The target is a blue (type 1) copper domain-containing protein from Halarchaeum: MDRRSYLASVGAAGVAALAGCGGSSDSQTSTTTLPPDTVQCDLVDYAFEPGTDSALEIDAGTTVRFVWKTGGHNVVPEEKPADSDWEGEPEILGEGHTYDYEFTVPGRYHIVCEPHVNMGMVGDIVVRDTESTTAATNDSA

The starting nanobody, numbered sequentially along its chain: QLQLVESGGGLVQAGGSMRLSCAASRNIINYLMGWHRQAPGKQRELVAKIFGSYTRYADSVKGRFTISRDNTKNTVYLQMNSLKVEDTAVYYCAATDLDTFRTYWGQGTQVTVSS

Co-folded model of the target and the binder:
């Protein structure tokens, strides 16, 4: 159950009040307004955050809000479950753009920013079957 | 202004091969290049993209089509093998500038696959 903390940990320092702001002024202002069952994935130079350094793990039915924090990026699935018709957001877009997609098909999605693959802008989204309540269970397993 | 000129289209029998070319009016190194197609009465769809060594293909053409480029000629190619009647379409070259995000399109070349 790692989703809950995916944004909070760092920003504290990077932003005024979380650190200024966030721990304190809580300023992932945008992120504190996310709807239920929605998580954020930032597109930065040259990463998906989360996604690149560690997979974004979500339950089926979760919406991911992709946010362009810098420009010149897209997000497309290079690999995806056979039943998924998701094509990503193939347009190259600038800072401030957002794109939402509800992931309903379980499996692994390998996502890339097509012009920045050679800079390491690749990542994974892992969509689980929705059995989380019965598996209230093992933190580590 | 980037101009793109497609060539190489025409009539081919099913099972045959054809190579399309897209000549660009300037250097293409900083452009995400691609081929799209539009069959009559259908929406335009991606066929293939290339940037540097990265390539991506629509599922319907994987294993049959190959995109490539020659930067010294400012040209992108689409090698189409094992052609099927459903590959019949107007094929468009596209180039997206990675600095301005603007996309440029060619005028298209007709590919007709007869059974």
């Amino acid at each position: 159950m790692d989703r809950r903390s995916y944004l909070a940990s760092v920003g504290a320092a990077g932003v005024a009040a979380l650190a200024g702001c966030g721990g304190s002024s809580d300023s992932q202002t945008s992120t504190t307004t996310l709807p239920p069952d929605t998580v954020q994935c930032d597109l930065v130079d040259y990463a998906f955050e989360p996604g690149t350094d560690s997979a974004l793990e979500i339950d089926a039915g979760t919406t991911v809000r992709f946010v362009w924090k810098t420009g010149g990026h897209n997000v497309v699935p290079e690999e995806k479950p056979a039943d998924s018709d998701w094509e990503g957001e193939p347009e190259i877009l600038g800072e401030g753009h957002t794109y939402d997609y509800e992931f309903t098909v379980p499996g692994r999605y390998h996502i890339v920013c097509e012009p920045h693959v050679n800079m390491g802008m690749v990542g994974d989204i892992v969509v689980r079957d929705t059995e989380s309540t019965t598996a209230a269970t093992n933190d580590s397993a | 202004q980037l101009q793109l000129v497609e060539s190489g289209g025409g009539l081919v029998q099913a099972g045959g091969s054809m190579r399309l070319s897209c000549a660009a009016s300037r250097n293409i190194i900083n452009y995400l290049m691609g081929w799209h197609r539009q069959a009559p009465g259908k929406q335009r769809e991606l066929v293939a993209k290339i940037f540097g060594s990265y390539t991506r293909y629509a599922d319907s053409v994987k294993g049959r089509f190959t995109i490539s480029r020659d930067n010294t000629k400012n040209t992108v190619y689409l090698q189409m093998n094992s052609l099927k009647v459903e590959d019949t379409a107007v094929y468009y070259c596209a180039a997206t500038d990675l600095d301005t995000f603007r996309t440029y399109w060619g005028q298209g070349t007709q590919v007709t696959v007869s059974s």

All structures and binding outcomes here are computed, not measured.

The first trial puts valine in place of the binder's Phe51, in CDR2, and glycine in place of Leu98, in CDR3. The pair is predicted to weaken binding greatly. In the starting design both residues rest on the target's Pro115, and Leu98 also reaches Ile92. The variant cannot be placed reliably on the target. Lost hydrophobic surface is a likely cause, though neither mutation can be blamed alone.

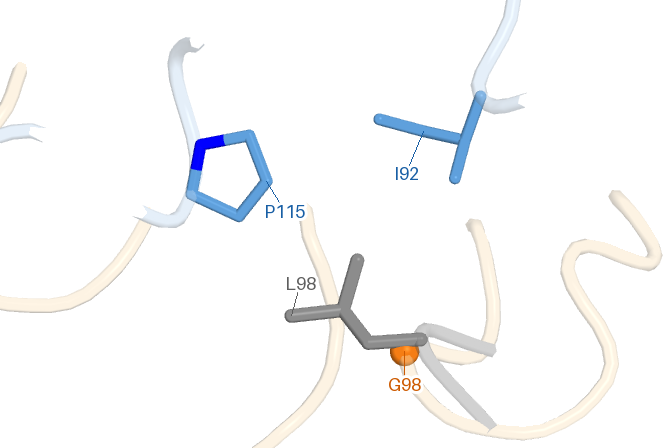
Glycine (orange) in place of Leu98 (gray), overlaid on the earlier pose, with target Ile92 and Pro115 (blue). Here and below, any dashes link polar atoms that lie close in one sampled model; a bond that most other predictions lack is treated as absent in the text.

Histidine in place of Tyr54, in CDR2, ranks far worse than the start, which remains the current lead. The tyrosine lies against the target's Val112, Glu114 and Val117 and hydrogen-bonds to Glu114. With histidine, no dependable complex emerges. Its smaller, more polar ring probably covers the valines less well.

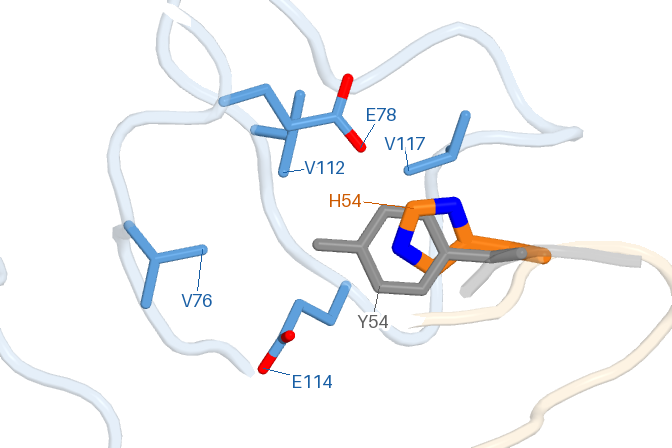
Histidine in place of Tyr54, with target Val112, Glu114 and Val117.

With isoleucine in place of Phe51 and tryptophan in place of Tyr54, the design comes out far behind in the prediction. The original rings cover the target's Pro115 and the neighboring valine patch, while the variant's placement is uncertain. Both replacements are hydrophobic, which suggests that shape also matters in at least one position.

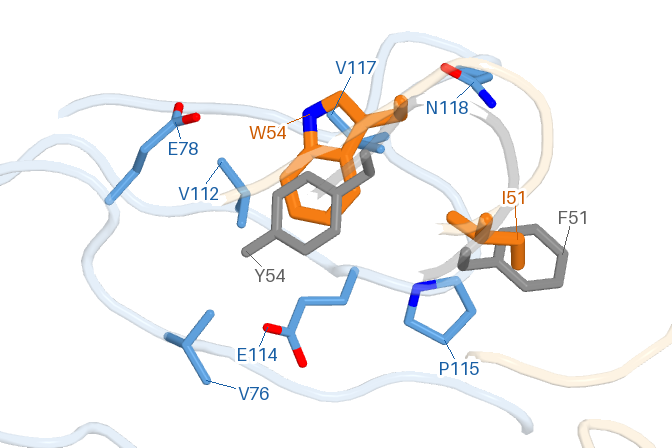
Isoleucine and tryptophan at binder positions 51 and 54, with target Glu114, Pro115 and Val117.

Next come phenylalanine in place of Tyr54 and arginine in place of Thr103, in CDR3. The modelled interaction gets much weaker. Phenylalanine lacks the hydroxyl that bonds to the target's Glu114, and arginine adds charge where threonine makes no lasting contact. Without a trustworthy pose, neither effect can be traced.

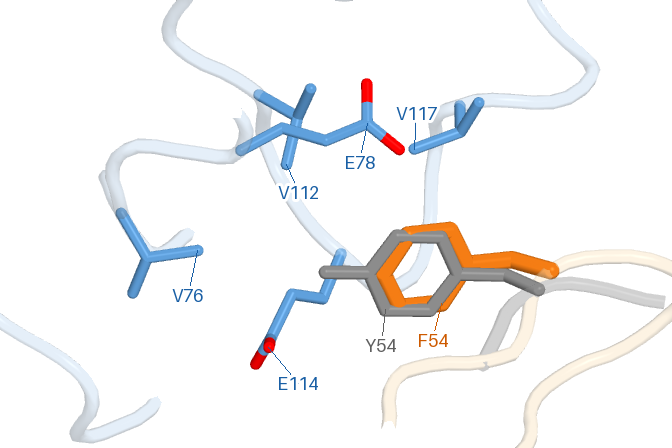
Phenylalanine in place of Tyr54, with target Val112, Glu114 and Val117.

Isoleucine in place of Leu98 and tyrosine in place of Phe101, both in CDR3, are together predicted to strengthen binding. Ile98 keeps the target's Pro115 but gives up Ile92. Tyr101 covers the same target residues as phenylalanine: Gly71, Gly72, Ile92, Leu93 and Gly94. Glycines leave backbone exposed, a good surface for either flat ring, so the contacts do not explain the gain. This variant becomes the current lead.

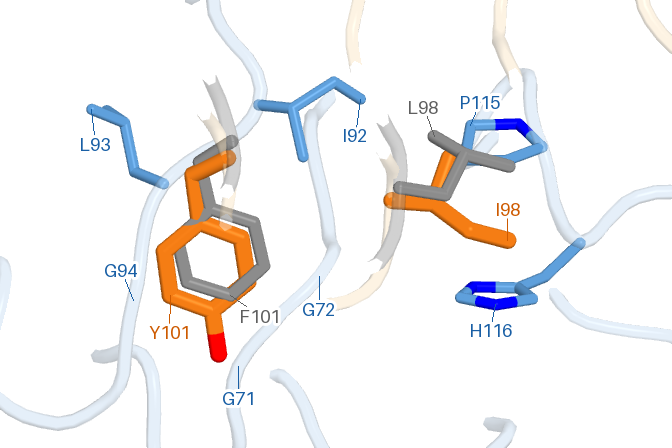
Isoleucine and tyrosine at binder positions 98 and 101, with target Gly71, Gly72, Ile92 and Pro115.

A variant with valine in place of Tyr54 and serine in place of Tyr101 is far inferior by the score. It loses the rings that cover the target's valine patch and glycine-rich surface, and has no convincing bound position. The short replacements presumably cannot fill that space.

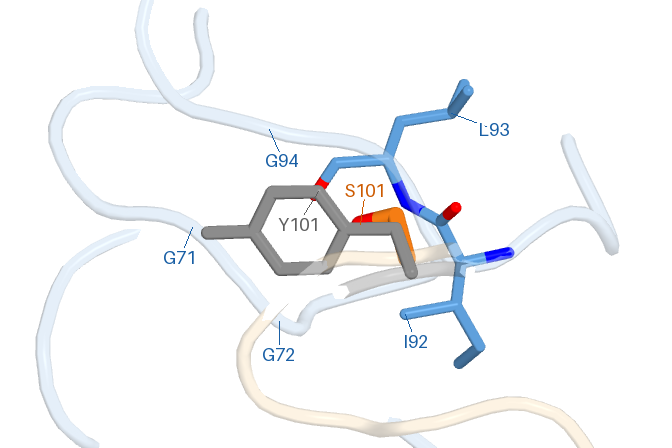
Serine in place of Tyr101, with target Gly71, Gly72 and Ile92 to Gly94.

Alanine in place of Leu32, in CDR1, combined with leucine in place of Ile98, ranks far worse. Leu32 sits against the target's Ile92, which alanine only grazes. Leu98 regains Ile92 while keeping Pro115. Elsewhere, the binder's Tyr101 gains a hydrogen bond to the target's Gly72 backbone, and Tyr54 loses its bond to Glu114. Both poorer packing at 32 and the reversal at 98 may contribute.

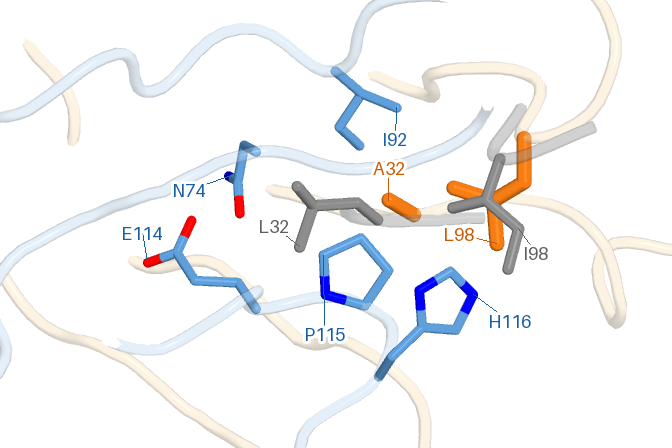
Alanine and leucine at binder positions 32 and 98, with target Ile92, Glu114 and Pro115.

Tyrosine in place of Ile98 makes the modelled interaction much weaker. Isoleucine touches the target's Pro115, whereas tyrosine touches both Pro115 and Ile92, so lost contact is not the explanation. A long, polar-tipped ring may fit here less comfortably than a compact aliphatic group.

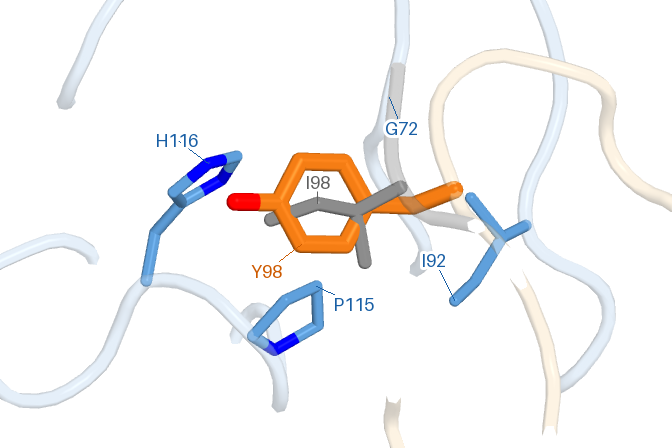
Tyrosine in place of Ile98, with target Ile92, Pro115 and His116.

With valine in place of Arg56, in CDR2, the design comes out behind in the prediction. Arginine lies along the target's Val76, hydrogen-bonds to the Pro77 backbone and forms a salt bridge with Glu114. Valine merely brushes Glu114, probably lacking the reach and polar end that those interactions require.

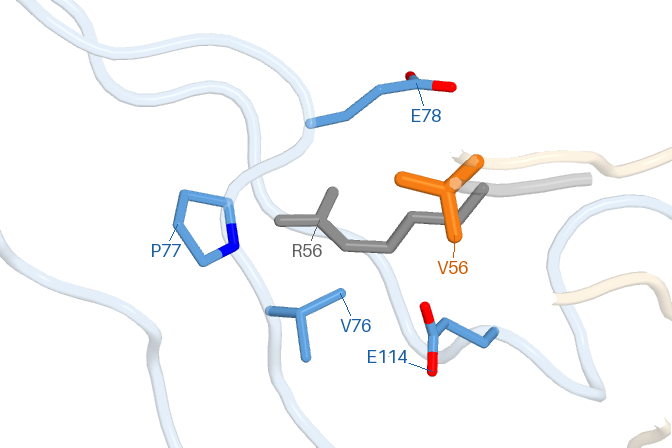
Valine in place of Arg56, with target Val76, Pro77 and Glu114.

Arginine in place of Lys49, also in CDR2, is superior by the score. Like lysine, it rests against the target's Glu114 in a salt bridge, but it also hydrogen-bonds to the Pro90 backbone. The broad guanidinium group can serve both partners, which may explain the gain even though the binder's Tyr54 loses its hydrogen bond to Glu114. Arg49 joins the current lead.

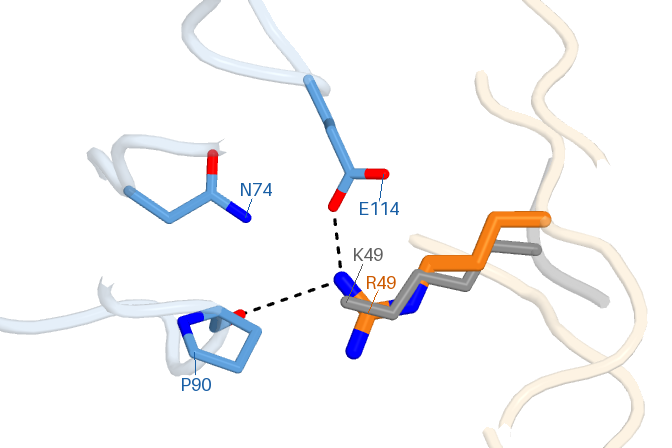
Arginine in place of Lys49, with target Asn74, Pro90 and Glu114.

Serine in place of Tyr101, now on its own, is predicted to weaken binding sharply. Serine keeps only the target's Ile92, losing Gly71, Gly72, Leu93 and Gly94. This trial isolates position 101 and supports the idea that the glycine-rich surface needs a broad side chain.

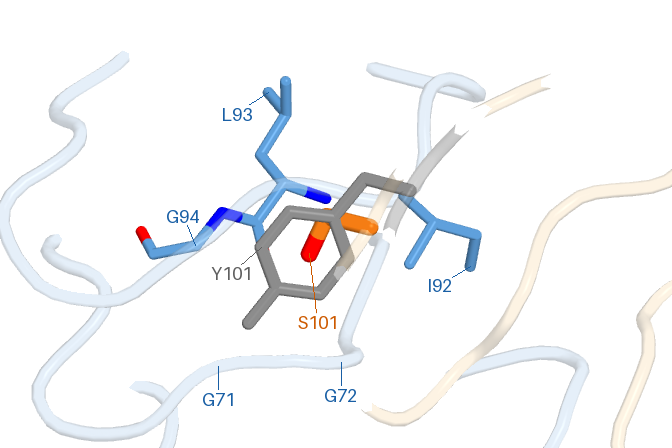
Serine in place of Tyr101, with target Gly71, Gly72 and Ile92 to Gly94.

Aspartate in place of Arg49 ranks far worse. The binder adopts a different pose, in which Asp49 hydrogen-bonds to the target's Tyr46 and the position's links to Pro90 and Glu114 are gone. Repulsion between aspartate and Glu114 plausibly disfavors the earlier arrangement.

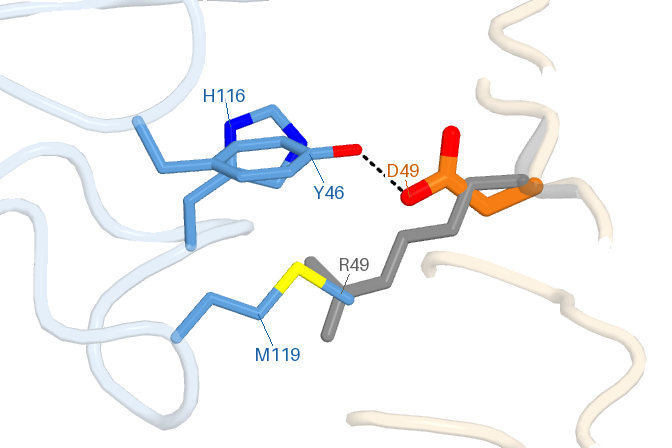
Aspartate in place of Arg49, with the old binder overlaid on the new pose near target Tyr46, His116 and Met119.

Given leucine in place of Arg56 and histidine in place of Tyr101, the modelled interaction gets much weaker. In the current lead Arg56 contacts just the target's Val76, as does leucine. His101 loses the target's Gly94, keeps the rest of that surface and adds a hydrogen bond to the Gly72 backbone. The smaller ring, the lost positive charge or both may outweigh that bond.

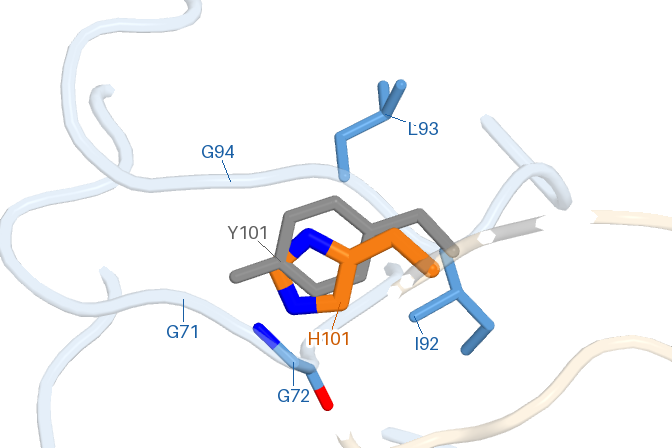
Histidine in place of Tyr101, with target Gly71, Gly72 and Ile92 to Gly94.

Isoleucine in place of Arg49 ranks about level with the current lead. It still touches the target's Glu114, but has neither the salt bridge nor the Pro90 bond. Other binder residues adjust around Glu114: Tyr54 regains its hydrogen bond, Arg56 makes contact and Leu32 loses it. These shifts may compensate, so a positive charge at 49 appears dispensable. The current lead keeps arginine.

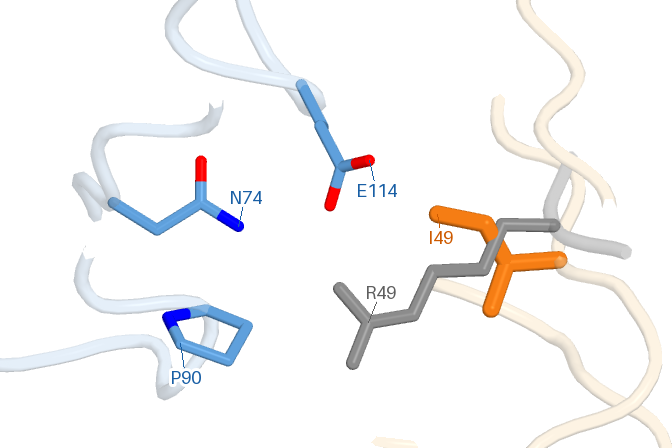
Isoleucine in place of Arg49, with target Asn74, Pro90 and Glu114.

Isoleucine in place of Phe51, this time alone, is far inferior by the score. Both side chains meet the target's Pro115, so the contacts alone give no reason. Aromatic faces stack well against proline rings, and a branched chain may be a poor substitute.

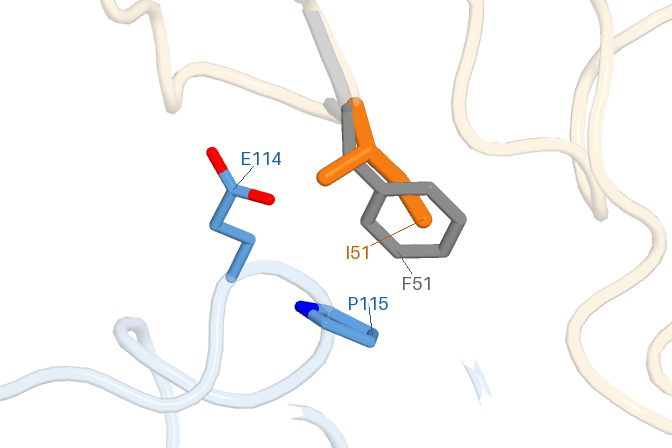
Isoleucine in place of Phe51, with the old binder overlaid on the new pose near target Glu114 and Pro115.

With histidine in place of Tyr54 and arginine in place of Tyr101, the design comes out far behind in the prediction. Tyr54 now lies against the target's Glu78, Val112, Glu114 and Val117 and hydrogen-bonds to Glu78. Histidine retains only that bond and the Val117 contact. Arg101 keeps the target's Ile92 to Gly94 but leaves Gly71 and Gly72. Reduced coverage at either site could account for the drop.

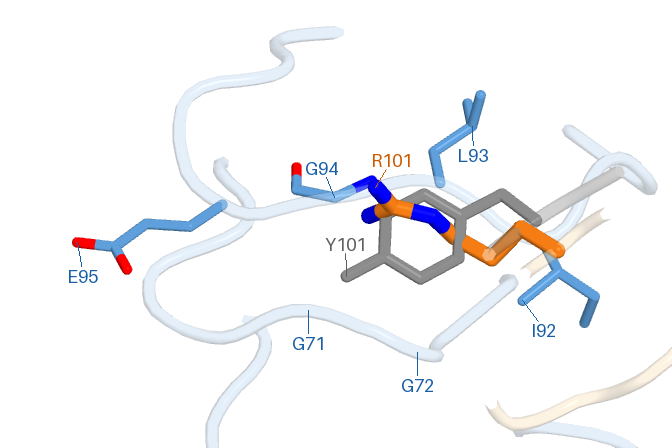
Arginine in place of Tyr101, with target Gly71, Gly72 and Ile92 to Glu95.

Serine in place of Thr96 and serine in place of Asp97, both in CDR3, are predicted to strengthen binding. Ser96 meets the target's Ile92 as threonine does, and Ser97 skims it where aspartate has no stable contact. Such small contact changes explain little. Less branching or less negative charge might help the loop settle, but the trial cannot separate the two. Both mutations are kept.

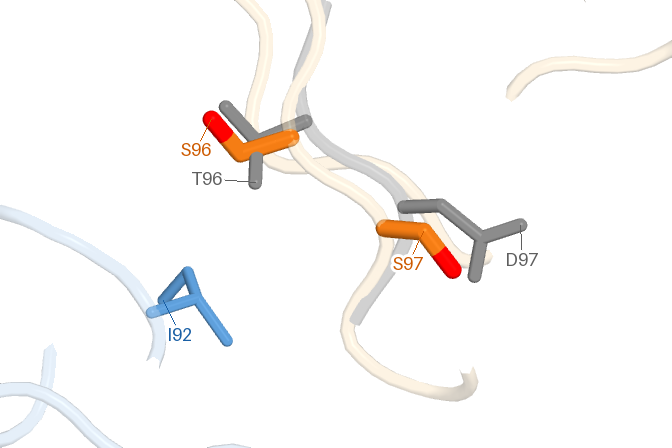
Serines in place of Thr96 and Asp97, with target Ile92.

The best design overall carries Arg49, Ser96, Ser97, Ile98 and Tyr101. It ranks far better than the start, and its interface is predicted with confidence.

Its sequence: QLQLVESGGGLVQAGGSMRLSCAASRNIINYLMGWHRQAPGKQRELVARIFGSYTRYADSVKGRFTISRDNTKNTVYLQMNSLKVEDTAVYYCAASSIDTYRTYWGQGTQVTVSS

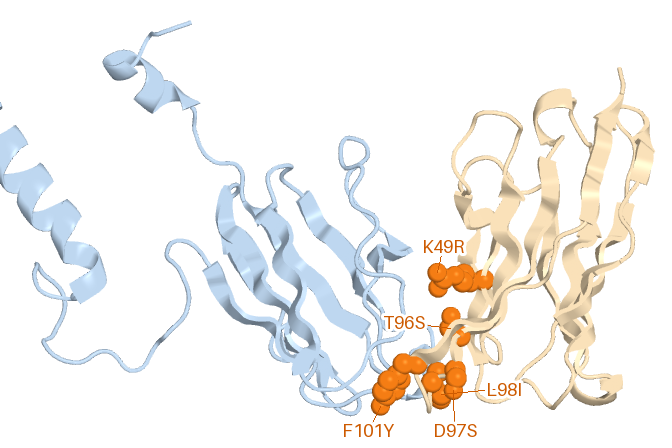
The whole final complex, with the target pale blue, the binder pale orange and side chains that differ from the start as orange spheres.

For this target, the predictions favor a binder built around three aromatic side chains. Phe51 meets the target's Pro115, Tyr54 lies against Glu78, Glu114 and Val117, and Tyr101 spreads over Gly71, Gly72 and Ile92 to Gly94. Aliphatic binder residues fill in beside them, with Leu32 on the target's Ile92 and Glu114, and Ile98 on Pro115. Small, neutral serines are favored as a pair at binder positions 96 and 97.

At binder position 49, facing the target's acidic Glu114, arginine is preferred to lysine, with isoleucine about as good as arginine. At 56, a long arginine reaching the target's Val76 is preferred to valine. The binder's Ser53 also hydrogen-bonds to the target's Asn118, though no trial tests its importance.

The predictions argue against an acidic residue at 49, a bulky ring at 98, losing the ring at 51 or 101, and exchanging Tyr54 for histidine. An added contact or hydrogen bond does not by itself make a design rank better, and side-chain shape seems to matter at least as much.